# A Two-Helix Minibinder on a Fungal Peptidase Surface

The surface that this minibinder covers combines a short, partly acidic helix with neighboring strands and loops that carry aromatic and charged side chains. It belongs to a peptidase A1 domain-containing protein from Agaricomycetes, and the 63-residue binder lays two helices across it.

Target sequence: MTFKLGRVVRTVTVLGVLYASASDAAAPTLKVPLTSKLAPNFAGFYNSSAPLTNAALKVVTSVQTGDDQTFSDILIDTGSAILWVGGQEKYIPGNYTHEINQTFSVGYGTGGVSGTAYVDRVTIGTATVDSQIIGDANYTDGFTLVEPLNGIIGLGPVGSNYGEVSGFNTTPTFVQNLYTEGKISHMIFGIYITSLSESGIPEGTGEITFGGVDQSRLSGDITWLPQNEPLDFHWEFNASTLSWGDKLLVTGPIYSRTDTGVLPIAIPSEAFFDILDDVPGTNVDSSSALEGCLIFPSNATANSLPPLEIGIGNLNFSIPASSYIVPPTLYSALNITADNMTHTFIAPGGFGAFDLGQKFLENAYSAYDMENHMIGFALLA

Starting binder: MTEEERIKYLTKRFSDETDNLVNYFLERVAQLKSPEDIKIYTKLLIVLLRKIQKRKSDRIPGL

In silico complex, binder last:
């Protein structure tokens, strides 16, 4: 299998070409080590990728549909499973579009979308699905914080889209379709999100990798954890510990999920209450886009506040105060009234539960194995 | 897991999360000494209950 298939040589040939040629007997069976499933860079395998932009309050990329109509400001969301466009620019059906006479509707934590469903060709970076069910937005609501928003790429497990497209129970996700169309060899994707400077400016360009992980971004091996049930709903797993500097607040198993579509680091509520009680003058945001997040008194700075230490498998992710403090340059966008307090991205999560949003994922490589139902983490290089 | 089993499981999980949060809040409030601390905890509880209810309505089909 080569990219130059118009030549005289019949590749069938290909792949496995050597074994098909004259040799005849079935090729020798080679046992593939378990670790090779976690590193899909075998010869003849395909990976593809797209750049990710940290836009401070969202992580976005571009999506191309049909005859190469391009939509920028498409949010990546591991917490949902519908791909939709048309939030800002009108979607135009074209030569690759198939009308299916169905609708779609998706509810999010703070917003919603509804409209018309189509099947179309979709390209994200170097990855192309020939037949993807997409939503064309007719109505959006509640996305003011993340405007401009042209759409969302749902990267969650497929069951999270149950009932969201009329006429279907669930609809295949972009990564599933890449795999079933033979565009990638493994149903795995990896996510690298750049961090922000102290002034709120992204430090470089992130990446989503389809079919594998980007080894150049890892400081060591991926630590793989089994996904919690239900396997088709969210990317859920068990974390090990949470510490506030040297103070151990929670030991596992800690029900956790990653969600690129939410901004804060949501920590177990009991740990949140412990921090709130332990630091005099600490308050809770009640009026901004960060409602519920911790606010420290004015004498608390990046130099004086300890890191959050999040244990996952055998790894420890140290989230420094400079990462969880809100830069003042973001106050206007977050509707924070300057009050000479230290606002944070530390949110209360469920009881005994993490919801690890963008501000965590800026500090960790994450990988998602849809085939084996595993979620992976690594320290960044 | 069947869709019916998944819906039952998620419904119970969200209900249990709500109950655990309320019980934990009541335990913490009973130990508070100042009206200002009670106001802070009350704000937090209201925010958390809104977030749980919103997740329940958006994530469980037919709600």
């Amino acid at each position: 299998m080569t990219f130059k298939l118009g030549r005289v040589v019949r590749t069938v040939t290909v792949l496995g070409v050597l074994y098909a040629s004259a040799s005849d007997a079935a090729a020798p069976t080679l046992k593939v080590p378990l670790t090779s499933k976690l590193a899909p860079n075998f010869a003849g395998f395909y990976n593809s990728s797209a750049p990710l932009t940290n836009a401070a309050l969202k992580v976005v990329t571009s999506v191309q549909t049909g005859d190469d109509q391009t939509f920028s400001d498409i949010l990546i969301d591991t917490g949902s499973a519908i791909l939709w466009v048309g939030g800002q620019e009108k979607y135009i059906p074209g030569n690759y579009t198939h009308e299916i006479n169905q609708t779609f509707s998706v509810g999010y934590g703070t917003g919603g979308v509804s409209g018309t469903a189509y099947v179309d060709r979709v390209t994200i970076g170097t990855a192309t699905v020939d037949s993807q069910i997409i939503g064309d937005a007719n109505y959006t609501d509640g996305f003011t914080l993340v405007e401009p928003l042209n759409g969302i790429i749902g990267l969650g497990p497929v069951g999270s889209n149950y009932g969201e497209v009329s006429g279907f129970n669930t609809t295949p996700t972009f990564v599933q379709n890449l795999y079933t169309e033979g565009k990638i060899s493994h149903m795995i994707f990896g996510i690298y999100i750049t961090s922000l400077s102290e002034s709120g400016i992204p430090e470089g360009t992130g990446e989503i990798t389809f079919g594998g992980v980007d080894q150049s971004r890892l400081s060591g091996d991926i630590t793989w954890l089994p996904q919690n049930e239900p396997l088709d709903f969210h990317w859920e797993f068990n974390a090990s510990t949470l510490s506030w500097g040297d103070k151990l607040l929670v030991t596992g198993p800690i029900y956790s999920r990653t969600d690129t579509g939410v901004l804060p680091i949501a920590i177990p509520s009991e740990a949140f209450f412990d921090i709130l009680d332990d630091v005099p003058g600490t308050n809770v945001d009640s009026s901004s886009a960060l409602e519920g997040c911790l606010i420290f008194p004015s004498n608390a700075t990046a130099n004086s506040l300890p890191p959050l230490e999040i244990g996952i498998g055998n790894l420890n992710f140290s989230i420094p105060a400079s990462s969880y403090i809100v830069p003042p340059t973001l106050y206007s966008a977050l509707n924070i009234t300057a009050d000479n307090m230290t606002h944070t991205f530390i949110a209360p999560g469920g009881f005994g539960a993490f919801d690890l949003g963008q501000k965590f994922l800026e500090n960790a490589y994450s990988a998602y194995d849809m085939e084996n139902h595993m979620i992976g983490f690594a320290l960044l290089a | 897991m069947t869709e019916e089993e998944r819906i039952k499981y998620l419904t119970k999980r969200f209900s249990d999360e709500t109950d655990n949060l309320v019980n934990y809040f009541l335990e913490r409030v009973a130990q508070l000494k100042s009206p200002e601390d009670i106001k802070i905890y009350t704000k937090l509880l209201i925010v958390l209950l809104r977030k749980i209810q919103k997740r329940k309505s958006d994530r469980i089909p037919g709600l």

Every structure and outcome here comes from computation, not from experiment. Each design is compared with the parent sequence, meaning the best one so far, and all edits are to the binder.

## Helix 1 and the target's acidic helix

The first design combines Tyr24Phe with Arg28Pro and is far inferior by the score. In the parent, Tyr24 rests against target Glu270, Phe273 and Phe351, while Arg28 lies on the same Phe273 and forms salt bridges with target Asp274 and Asp277. The variant cannot be placed reliably. Proline removes the charge and tends to break helices, a plausible cause, but its effect cannot be separated from the loss of the tyrosine hydroxyl.

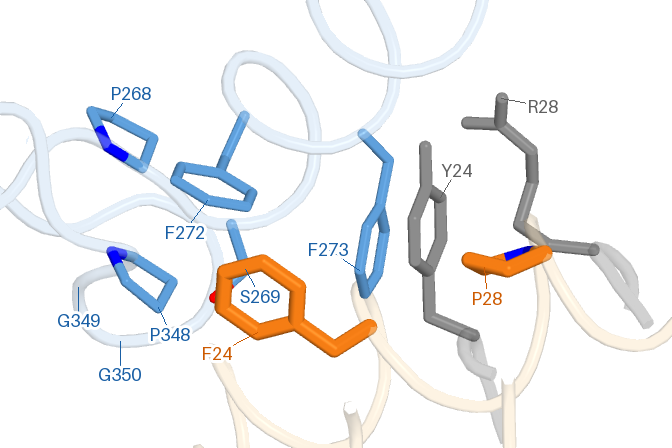
Tyr24Phe and Arg28Pro laid onto the parent's pose near target Phe272, Phe273 and Pro348, with old side chains gray, new ones orange and target residues blue. These views use one predicted model apiece and draw its polar contacts as dashes; the description keeps to bonds found in a majority of the models.

## The binder's ends and the face of helix 2

With Tyr9Lys and Arg59Tyr, the modelled interaction is essentially unchanged. In helix 1, Tyr9 leans on target Pro230, whereas lysine only grazes target Glu229. At the end of helix 2, Arg59 contacts target Phe233 and His234, hydrogen-bonding to the latter, but sits near the like charge of target Arg257. Tyrosine keeps both ring contacts and hydrogen-bonds to target Glu236 instead. Binder Glu3 and Leu10 lose some packing, so gains and losses may cancel. Neither edit is kept.

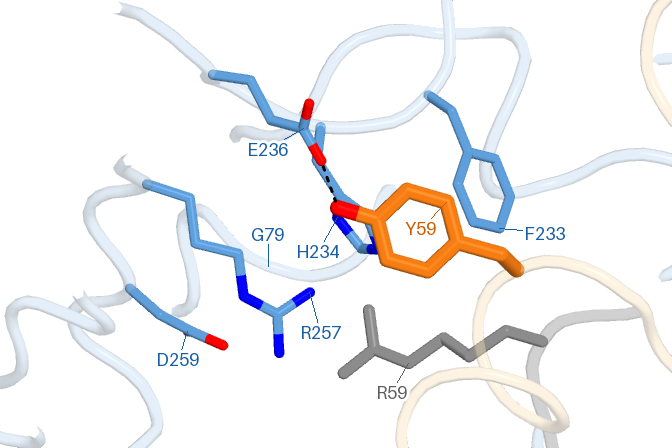
Arg59Tyr among target Phe233, His234, Glu236 and Arg257.

Ile40Met together with Arg59Asp is computed to be neutral. In helix 2, Ile40 touches target Leu276, Asn283 and Val284, and methionine gives up the valine. Asp59 retains target Phe233 but loses His234. Relief of the repulsion from target Arg257 may offset these losses, and the parent sequence stands.

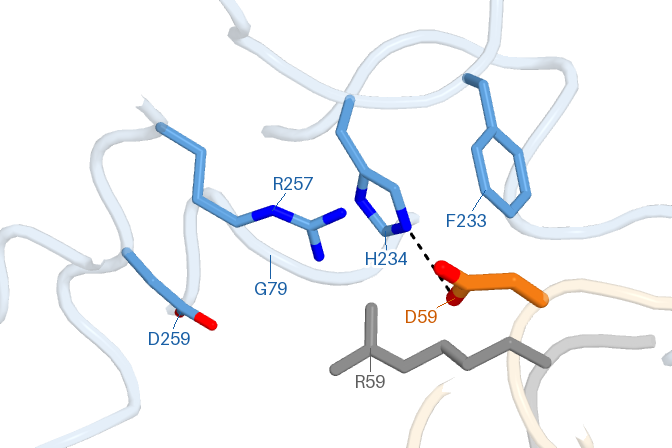
Arg59Asp beside target Phe233, His234 and Arg257.

The design carrying Glu3Ile and Lys43His is level with the parent by the score. Position 3, early in helix 1, meets target Tyr162 with either side chain. In helix 2, His43 preserves lysine's contact with target Ser286 and also reaches Glu291. Such similar contacts fit the similar outcome, and the edits are set aside.

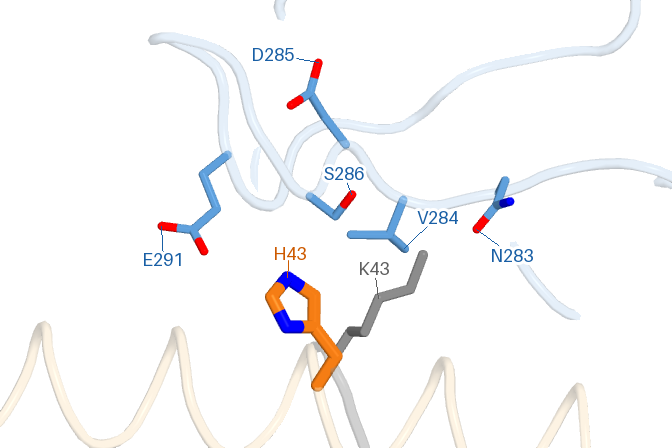
Lys43His near target Val284, Ser286 and Glu291.

## The middle of the interface

Pairing Arg28Tyr with Leu48Val makes the modelled interaction weaker. Tyrosine cannot reproduce the salt bridges of Arg28, and valine is shorter and less suited to a helix than Leu48, which reaches from helix 2 to target Pro348. Either edit could be responsible, and there is no dependable model of the complex to distinguish them.

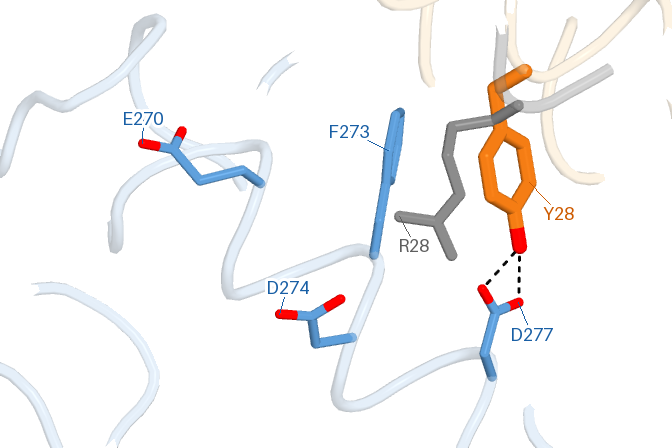
Arg28Tyr with target Glu270, Phe273, Asp274 and Asp277.

Pairing Tyr24Asp with Lys51Gln makes the modelled interaction much stronger, and both edits enter the parent sequence. Asp24 keeps tyrosine's contact with target Phe351 but leaves Glu270 and Phe273. In helix 2, Lys51 has no steady partner, and glutamine only brushes target Pro348.

Elsewhere, binder Arg28 gains a hydrogen bond to the backbone of target Glu270 while losing its salt bridge to Asp277, and binder Arg59 gains a salt bridge to target Glu236. Removing the bulky ring may let Arg28 settle differently, but the contacts do not fully explain so large a gain, and neither edit can be credited alone.

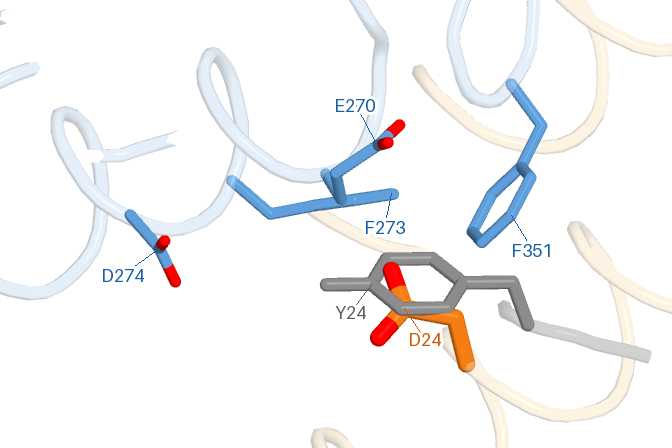
Tyr24Asp with target Glu270, Phe273 and Phe351.

## Along helix 2

Asp37Arg, near the start of helix 2, is computed to be favorable and is carried forward. Aspartate makes no lasting contact, whereas arginine hydrogen-bonds to the backbone of target Leu276 and Thr282 and to that threonine's side chain. Carbonyl oxygens are often exposed where a helix ends, which probably suits a long hydrogen-bond donor. The binder also shifts: Arg28 regains its salt bridge to target Asp277, and binder Tyr41 bonds to that residue's backbone.

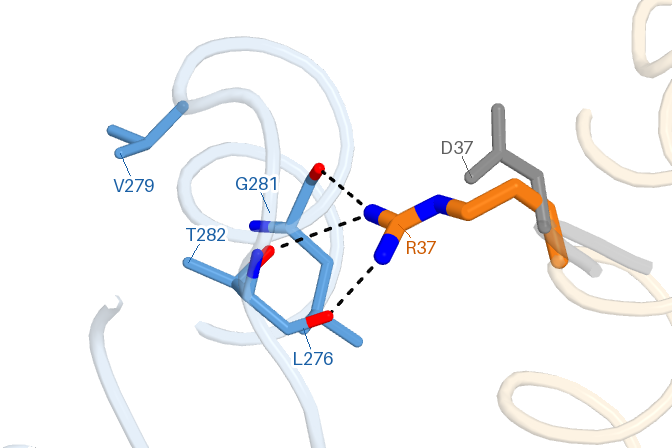
Asp37Arg beside target Leu276, Val279, Gly281 and Thr282.

One turn along, Ile40Thr leaves the modelled interaction about as strong as before. Isoleucine now touches target Asn283 and Val284, while threonine, in a shifted pose, touches Leu276 and Asn283. Other contacts are both gained and lost. The position appears to tolerate a smaller, polar side chain, though the parent sequence keeps isoleucine.

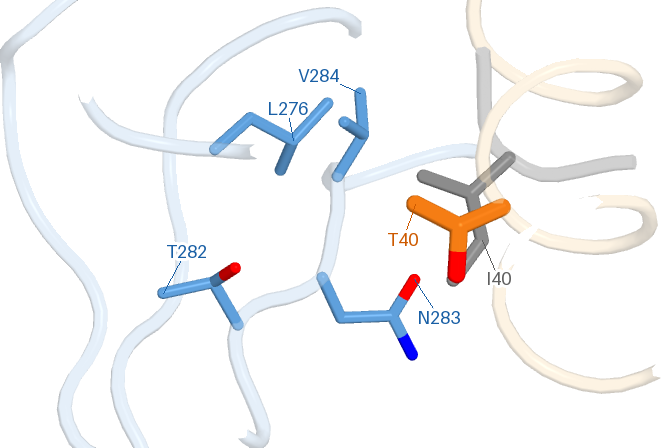
Ile40Thr near target Leu276, Asn283 and Val284.

Arg55Pro gives a design that is inferior by the score. Arg55 only skims target Gly350, but the proline variant adopts a different pose, with Pro55 against target Phe3. Proline lacks the backbone NH that helical hydrogen bonding requires, so distortion of helix 2 is a likelier explanation than the loss of a faint contact.

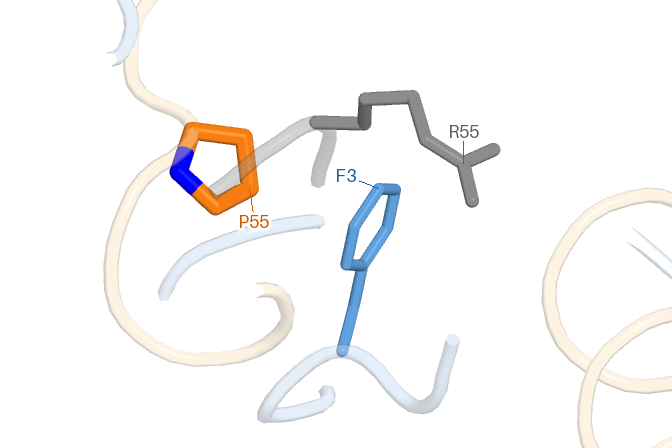
Arg55Pro by target Phe3, with the parent binder laid onto the new pose.

The combination of Arg37Val and Ile40Thr is computed to be highly unfavorable. Valine's side chain cannot make arginine's hydrogen bonds and scarcely reaches target Asp277, while Thr40 trades target Asn283 and Val284 for Leu276. The pose shifts, and binder Tyr41 loses its bond to the target backbone, although binder Lys33 and Lys43 find new polar partners. Because Ile40Thr alone is neutral on this parent, the loss of Arg37 is the probable cause.

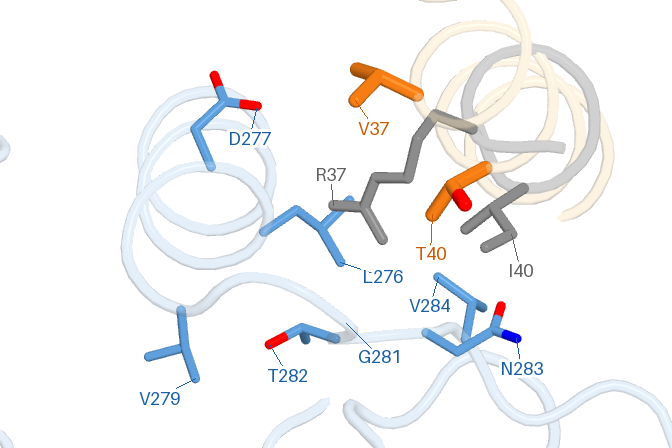
Arg37Val and Ile40Thr with target Leu276, Asp277, Thr282 and Asn283.

## The end of helix 1

With Arg28Gln alone, the modelled interaction gets much weaker. The parent's arginine engages the target through the Glu270 backbone, the Phe273 ring and the carboxylates of Asp274 and Asp277. The variant yields no trustworthy pose. Glutamine can donate hydrogen bonds but is shorter and uncharged, which suggests that polarity is not enough here.

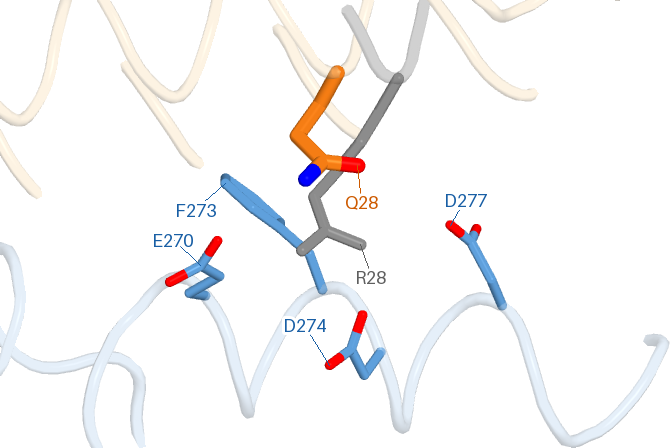
Arg28Gln facing target Glu270, Phe273, Asp274 and Asp277.

Arg28Leu is far inferior by the score. Leucine still rests on target Phe273 and adds target Leu5 as the binder shifts, but the salt bridges and backbone hydrogen bond disappear. Binder Glu17, Arg37 and Tyr41 lose hydrogen bonds too. Nonpolar contact apparently cannot replace a positive charge at this acidic patch, and Arg28 stays.

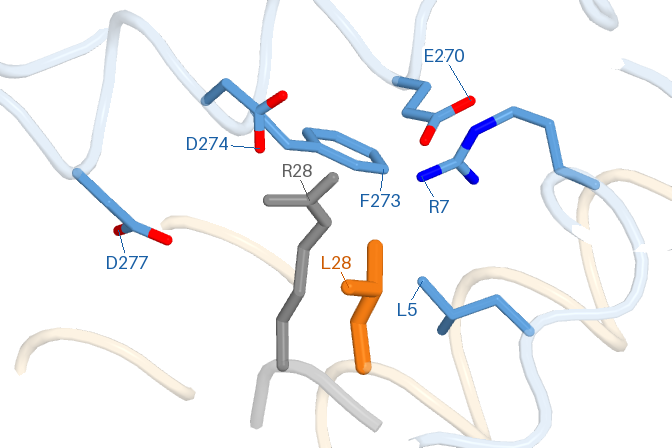
Arg28Leu with target Leu5, Phe273, Asp274 and Asp277.

## The middle and end of helix 2

The design with Leu48Ser and Arg59Tyr is superior by the score and becomes the parent sequence. Ser48 exchanges leucine's contact with target Pro348 for a hydrogen bond to target Ser269. Arg59 touches target Phe233 and pairs with Glu236, whereas Tyr59 lies against target His234 and Glu236 and hydrogen-bonds to the glutamate. In the shifted pose, binder Glu17 and Leu21 settle against target Phe351, and binder Arg6 swaps a salt bridge with target Asp232 for contact with Phe233.

Both new hydroxyl groups find partners, which may explain the gain. The earlier, neutral design containing Arg59Tyr has a different parent and companion edit, so it isolates neither change.

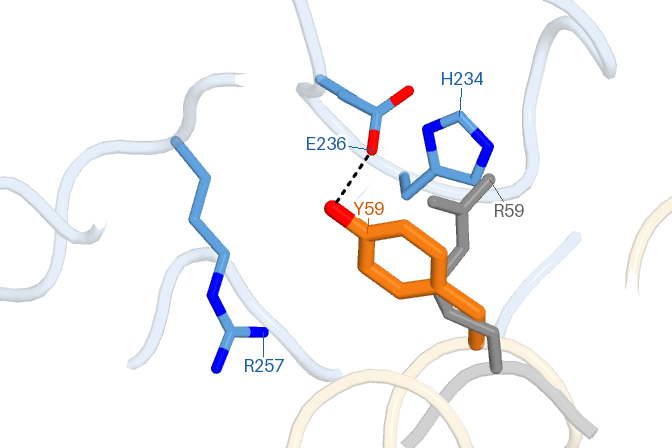
Arg59Tyr near target His234, Glu236 and Arg257, with the previous parent laid onto the new pose.

## The whole interface

This design is the best of the series and far superior to the start by the score. It carries Tyr24Asp, Asp37Arg, Leu48Ser, Lys51Gln and Arg59Tyr.

Final binder: MTEEERIKYLTKRFSDETDNLVNDFLERVAQLKSPERIKIYTKLLIVSLRQIQKRKSDYIPGL

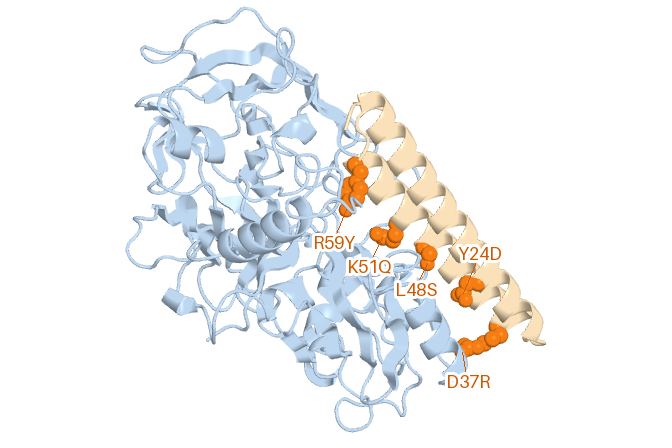
The final complex, with the target pale blue, the binder pale orange and side chains that differ from the start as orange spheres.

The predictions most clearly favor arginine at binder positions 28 and 37, the first to pair with target Asp274 and Asp277, the second to reach the target backbone from Leu276 to Thr282. Nearby, binder Phe25, Tyr41 and Leu44 supply nonpolar packing around target Phe273. Complementary charges extend the modelled interface, including binder Arg13 with target Glu236 and binder Arg50 with target Glu291, although no edit tests these supporting residues.

On the evidence of paired edits only, the predictions also favor a small acidic side chain at binder position 24 with a neutral amide at 51, and hydroxyl groups at 48 and 59. Positions 3, 9, 40 and 43 appear tolerant of the edits tried. The changes predicted to be worth avoiding are proline within either helix and an uncharged replacement for Arg28 or Arg37.